# Mutating an antibody Fv against a Streptomyces DUF2934 protein

Target, a DUF2934 domain-containing protein from Streptomyces: MATTPSPDRRRSADEVNQEIRALWLSAGGRLRPDERLVYEQLVTEWAEAEAEAERDTKAAADSSSPTHAA

Starting Fv: VH: QVQLKQSGPGLVQPSQSLSITCTVSGFSLTHYMVHWVRQSPGKGLEWLGLILIGVGTNYSPAFISRLSISEDNSKSQVFFKMNSLQADDTAIYFCARSYIFSPDNYIDYWGQGTSVTVSS VL: DIVMTQSQKFMSTTVGDRVSITCKASQNIDNYLAWYQQKPGQSPKLLIYSASNRYTGVPDRFTGSGSGTDFTLTISNMQSEDLADYFCQQDYGSGPLTFGGGTKLEIK

The site comprises the target's helical residues Asn17, Gln18, Ile20, Arg21, Ala22, Trp24 and Leu25, a loop from Gly28 to Leu31, and the helical residues Arg36, Tyr39, Val43 and Trp46. Antibody residues carry a VH or VL label and are numbered sequentially along each chain; unlabeled residues belong to the target.

All structures here are models, and every effect on binding is a computed estimate that no experiment has checked. Each mutant is built on and compared with the working design, the best one so far.

## VH F101L

The mutant ranks lower. VH Phe101, in CDR-H3, rests against Asn17, Ile20 and Trp46. Leucine is still hydrophobic but lacks the broad aromatic face that probably suits this patch. The mutant has no reliable modeled pose, so its contacts are unknown.

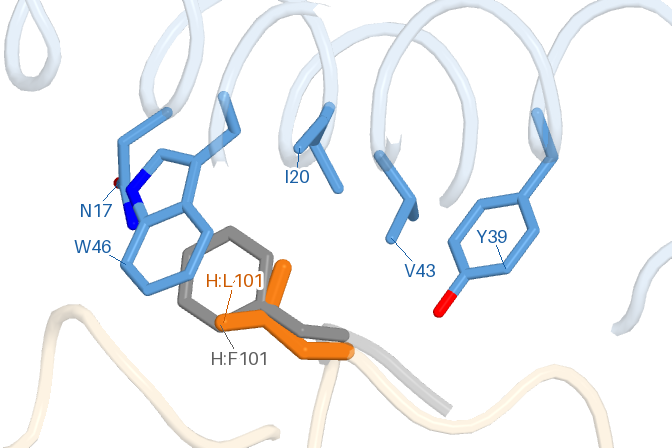
VH F101L near Asn17, Ile20 and Trp46, with the old side chain in gray, the new one in orange and target residues in blue. The close-ups each come from a single predicted structure, whose polar contacts are dashed; the text goes by what most predictions agree on, which may be fewer bonds.

## VH F101P

Predicted affinity falls sharply, and again the model cannot place the antibody with confidence. Proline removes the aromatic ring, as leucine does, and also restricts the backbone and removes its amide hydrogen. That added strain on CDR-H3 may account for the larger drop.

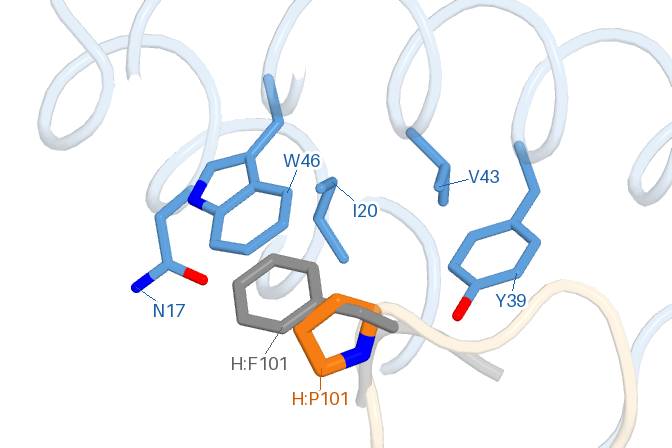
VH F101P beside Asn17, Ile20, Tyr39, Val43 and Trp46.

## VH Y99H

Histidine ranks lower and yields no dependable pose. VH Tyr99 only grazes Trp46, too little contact to explain the loss. The tyrosine may instead help hold CDR-H3 in shape.

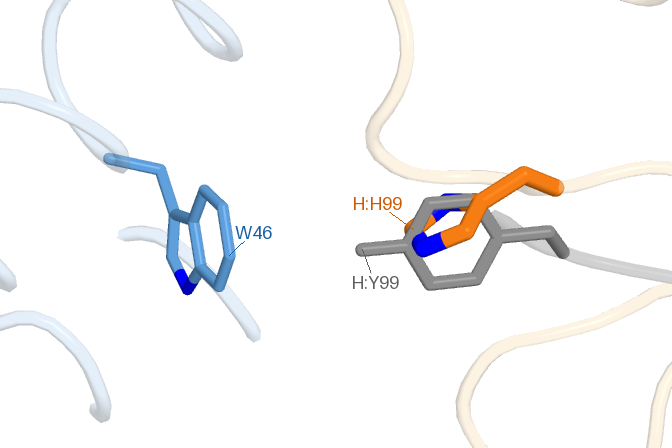
VH Y99H with the target's Trp46.

## VL Y92R

Predicted affinity falls. VL Tyr92, in CDR-L3, lightly touches Arg30, while the mutant's placement is uncertain. A positive charge may be unwelcome at this spot beside a target arginine.

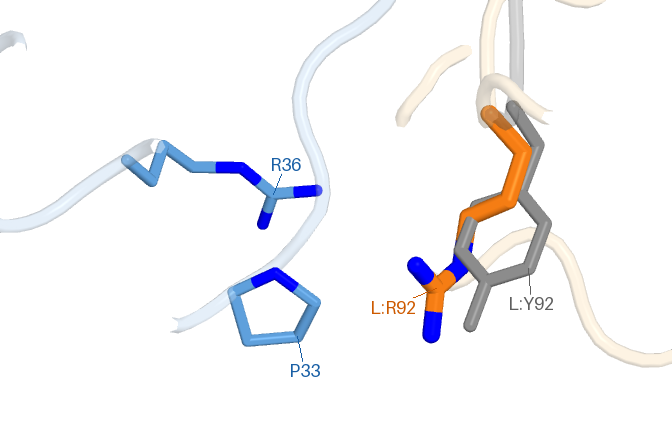
VL Y92R, laid onto the earlier design's pose, with Pro33 and Arg36.

## VL G93R

The ranking is essentially unchanged. VL Gly93 just brushes Arg30, and the arginine replacing it lies close to the like charge of Arg32. Elsewhere, VH Phe101 gains a backbone hydrogen bond to Tyr39. Repulsion and the new bond may offset each other, and glycine stays for now.

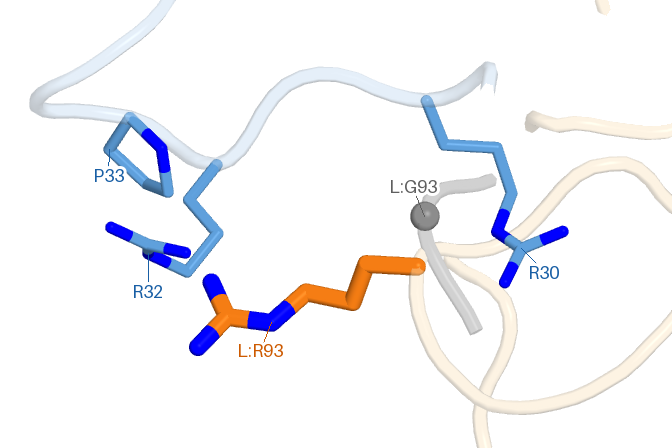
VL G93R near Arg30, Arg32 and Pro33.

## VH I100F

This mutant ranks lower. VH Ile100, in CDR-H3, packs against Ile20, Arg21 and Trp24, and its backbone hydrogen-bonds to Trp24 and Tyr39. Phenylalanine keeps the packing but loses the bond to Trp24. VH Asn105 also loses contact with Trp24, while VH Pro103 gains contact with Glu40. The bulkier ring appears to shift the loop.

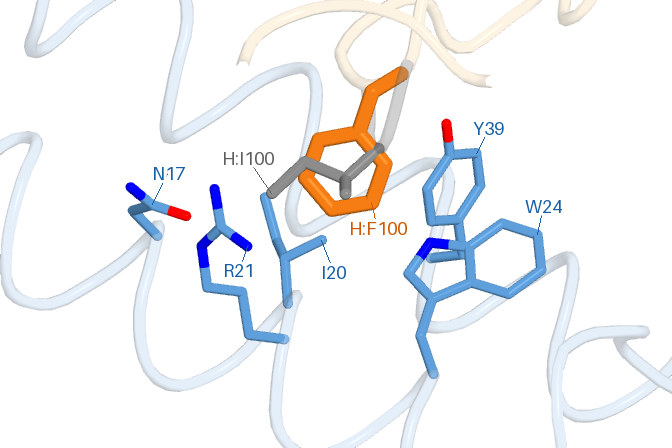
VH I100F among Ile20, Arg21, Trp24 and Tyr39.

## VH I100Y

Tyrosine also lowers predicted affinity. It retains the packing and backbone bonds of VH Ile100 and adds hydrogen bonds to Asn17 and Arg21, so the contacts do not explain the result. An aromatic ring may fit the space less comfortably, and extra hydrogen bonds need not repay the cost of taking polar groups out of water.

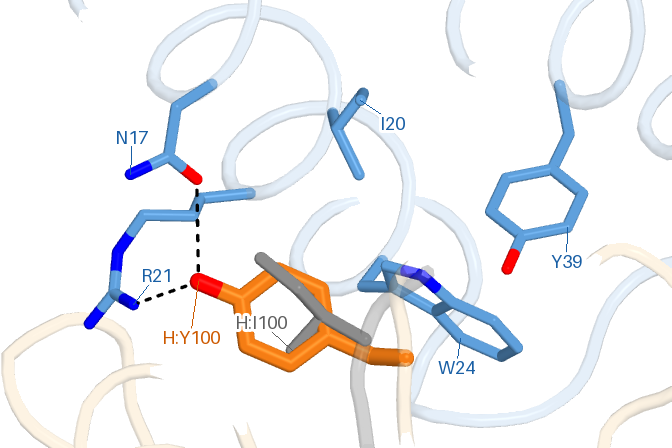
VH I100Y with Asn17, Ile20, Arg21, Trp24 and Tyr39.

## VH N105Q

The mutant ranks about level with the working design. VH Asn105, in CDR-H3, lies against Trp24. The longer glutamine keeps that contact and reaches Gly29, without a clear benefit.

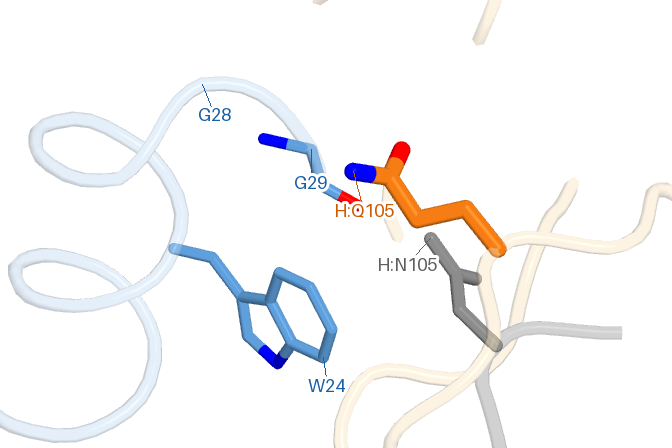
VH N105Q beside Trp24, Gly28 and Gly29.

## VH N105A

Predicted affinity holds steady. Alanine still contacts Trp24, suggesting that the amide of VH Asn105 contributes little here. VH Phe101 gives up its contact with Asn17 and gains a backbone hydrogen bond to Tyr39. Asparagine remains in the working design.

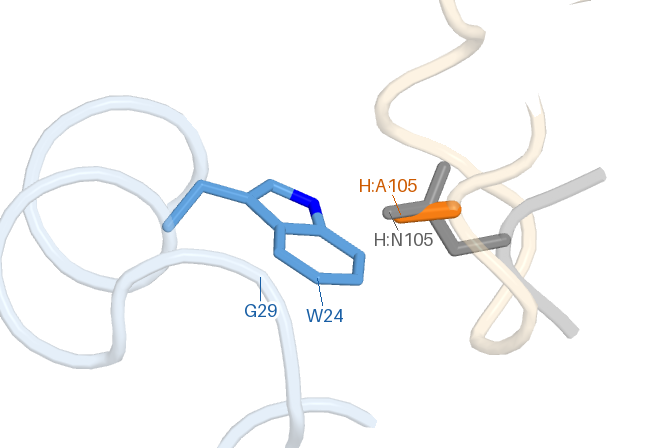
VH N105A next to Trp24 and Gly29.

## VH V55L

Leucine leaves the ranking about where it was. VH Val55, in CDR-H2, sits against Arg21 and Leu25, and the larger side chain extends this contact to Ala22. The backbone bond from VH Phe101 to Tyr39 appears here too. The position seems to tolerate either aliphatic residue, and valine is retained.

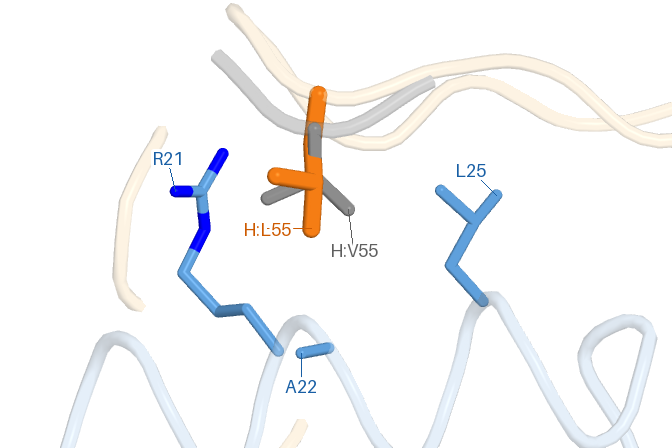
VH V55L alongside Arg21, Ala22 and Leu25.

## VH I100L

Predicted affinity falls. Leucine keeps the packing with Trp24 and the backbone bond to Tyr39, but loses the contacts with Ile20 and Arg21 and the bond to Trp24. It matches isoleucine in size and differs in where it branches. Taken with the aromatic mutants, this suggests that the site prefers isoleucine's particular shape, branched close to the backbone.

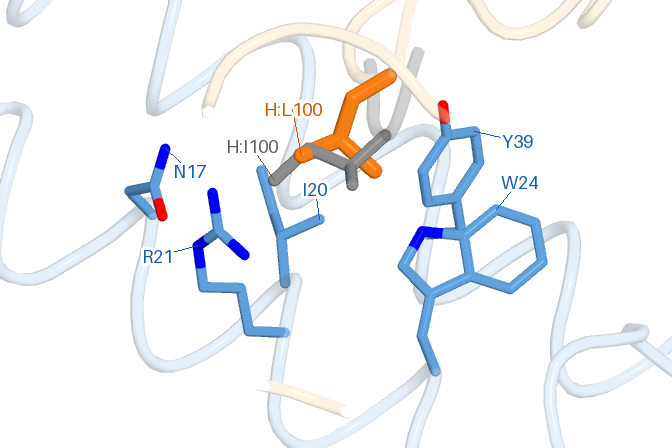
VH I100L among Asn17, Ile20, Arg21, Trp24 and Tyr39.

## VL G93S

The mutant ranks higher and joins the working design. Serine keeps the glancing contact that VL Gly93 makes with Arg30 and adds an equally light one with Gly28, which hardly explains the gain. It may steady CDR-L3 by being less flexible than glycine, without bringing the positive charge that arginine places near Arg32.

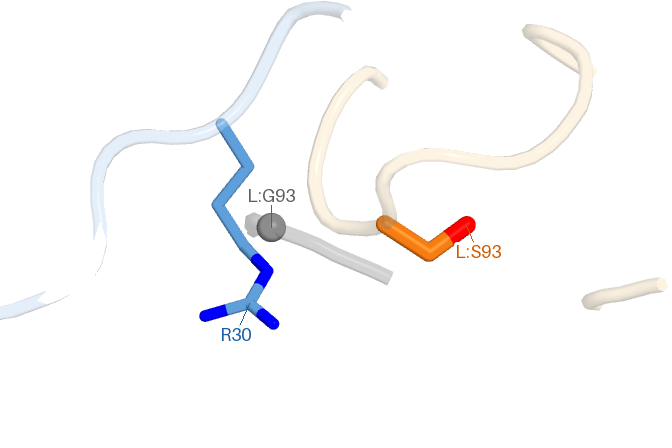
VL G93S near the target's Arg30.

## VH L52F

Predicted affinity drops steeply. VH Leu52, in CDR-H2, nestles against Arg21, Trp24 and Leu25 on one face of a target helix. No trustworthy pose emerges for the mutant. The larger, rigid ring probably crowds a space that leucine already fills well.

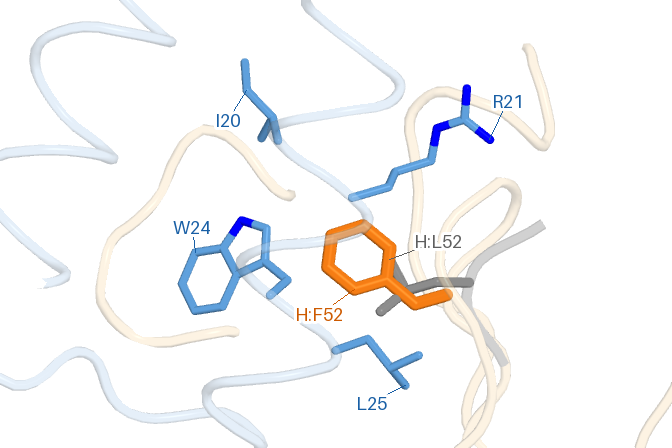
VH L52F, laid onto the earlier design's pose, with Ile20, Arg21, Trp24 and Leu25.

## VL Y92D

Aspartate ranks about the same as tyrosine. In the working design, which now carries VL Ser93, VL Tyr92 packs against Arg30 and forms a backbone hydrogen bond to it. Aspartate keeps the packing and exchanges the hydrogen bond for a salt bridge, apparently an even trade. A negative charge thus seems better tolerated here than the positive one tried earlier, but tyrosine stays.

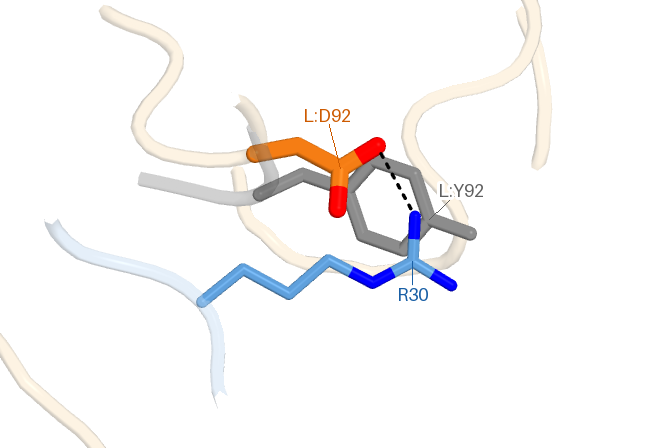
VL Y92D beside Arg30.

## VH N105R

Predicted affinity rises, and the mutation is carried forward. At this stage VH Asn105 contacts Trp24 and hydrogen-bonds to the backbone of Gly29. Arginine gives up that bond and packs against both residues. Glutamine reaches the same residues without a gain, although in an earlier background, so reach alone is an unlikely cause. Arginine's flat, charged tip may interact favorably with the Trp24 ring, though the contacts do not establish this.

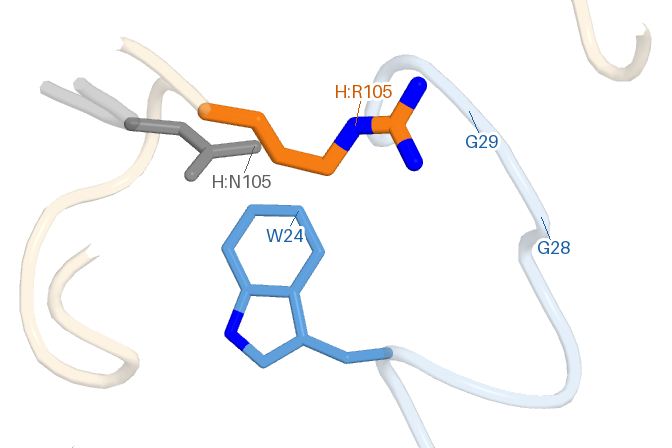
VH N105R with Trp24, Gly28 and Gly29.

## VH L52F with VH Arg105 in place

The mutant ranks far lower in this background as well, and its pose remains unresolved. The change in CDR-H3 does not make up for replacing VH Leu52 against Arg21, Trp24 and Leu25. Crowding is still the likely reason.

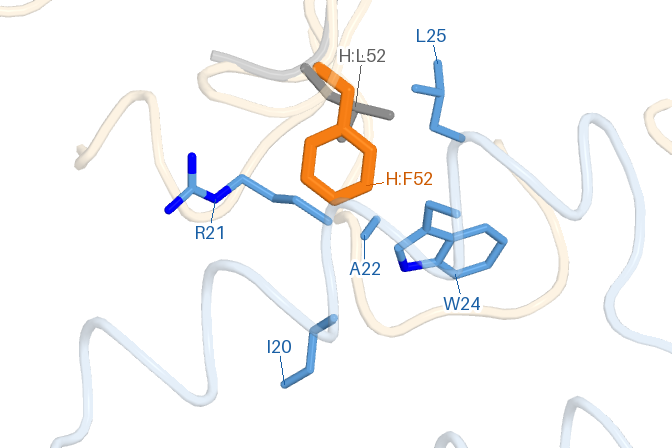
VH L52F, laid onto the earlier design's pose, near Arg21, Ala22, Trp24 and Leu25.

## VH S102R

Arginine ranks higher and is kept. VH Ser102, in CDR-H3, hydrogen-bonds to Tyr39 through the backbone, and arginine preserves that bond without adding a contact. The contacts therefore leave the gain unexplained; loop conformation or longer-range electrostatics could contribute.

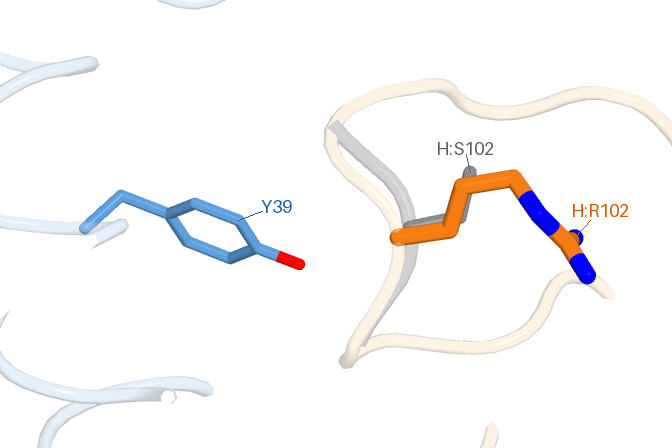
VH S102R next to Tyr39.

## The resulting design

The best design combines VL G93S + VH N105R + VH S102R. It ranks far higher than the starting Fv, and its interface is modeled with confidence.

Final Fv: VH: QVQLKQSGPGLVQPSQSLSITCTVSGFSLTHYMVHWVRQSPGKGLEWLGLILIGVGTNYSPAFISRLSISEDNSKSQVFFKMNSLQADDTAIYFCARSYIFRPDRYIDYWGQGTSVTVSS VL: DIVMTQSQKFMSTTVGDRVSITCKASQNIDNYLAWYQQKPGQSPKLLIYSASNRYTGVPDRFTGSGSGTDFTLTISNMQSEDLADYFCQQDYSSGPLTFGGGTKLEIK

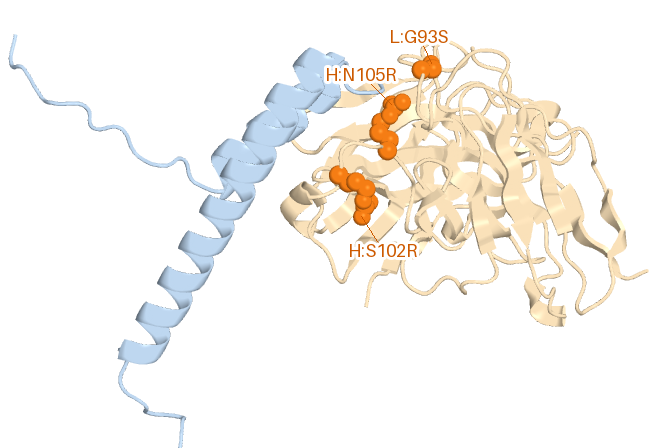
The whole final complex, with the target in pale blue, the Fv in pale orange and side chains that differ from the start as orange spheres.

## What this target wants from a binder

The predictions favor a closely fitted hydrophobic surface around Ile20, Arg21, Trp24 and Leu25, supplied mainly by VH. They prefer isoleucine at VH 100, leucine at VH 52 and phenylalanine at VH 101, where the ring meets Ile20 and Trp46. VH 55 accepts valine or leucine, and VH Tyr99 is favored over histidine despite its slight contact.

Several supporting residues are never varied, so their side-chain preferences are unknown. VH Met33 contacts Trp24, VH Pro103 contacts Arg36 and Tyr39, and VH Thr30 and VH Ile53 make backbone hydrogen bonds to Asn17 and Arg21, respectively.

Around this core, the models favor arginine at VH 105, against Trp24 and Gly29, and at VH 102, where the backbone bond to Tyr39 persists. VL Tyr32 and VL Tyr92 meet Arg30, with aspartate a comparable choice at VL 92 and a small serine preferred at VL 93.

The predictions argue against aromatic rings or leucine at VH 100, phenylalanine at VH 52, leucine and especially proline at VH 101, and arginine at VL 92. Added contacts alone are a poor guide on this target, where keeping the shape of the core appears to matter more.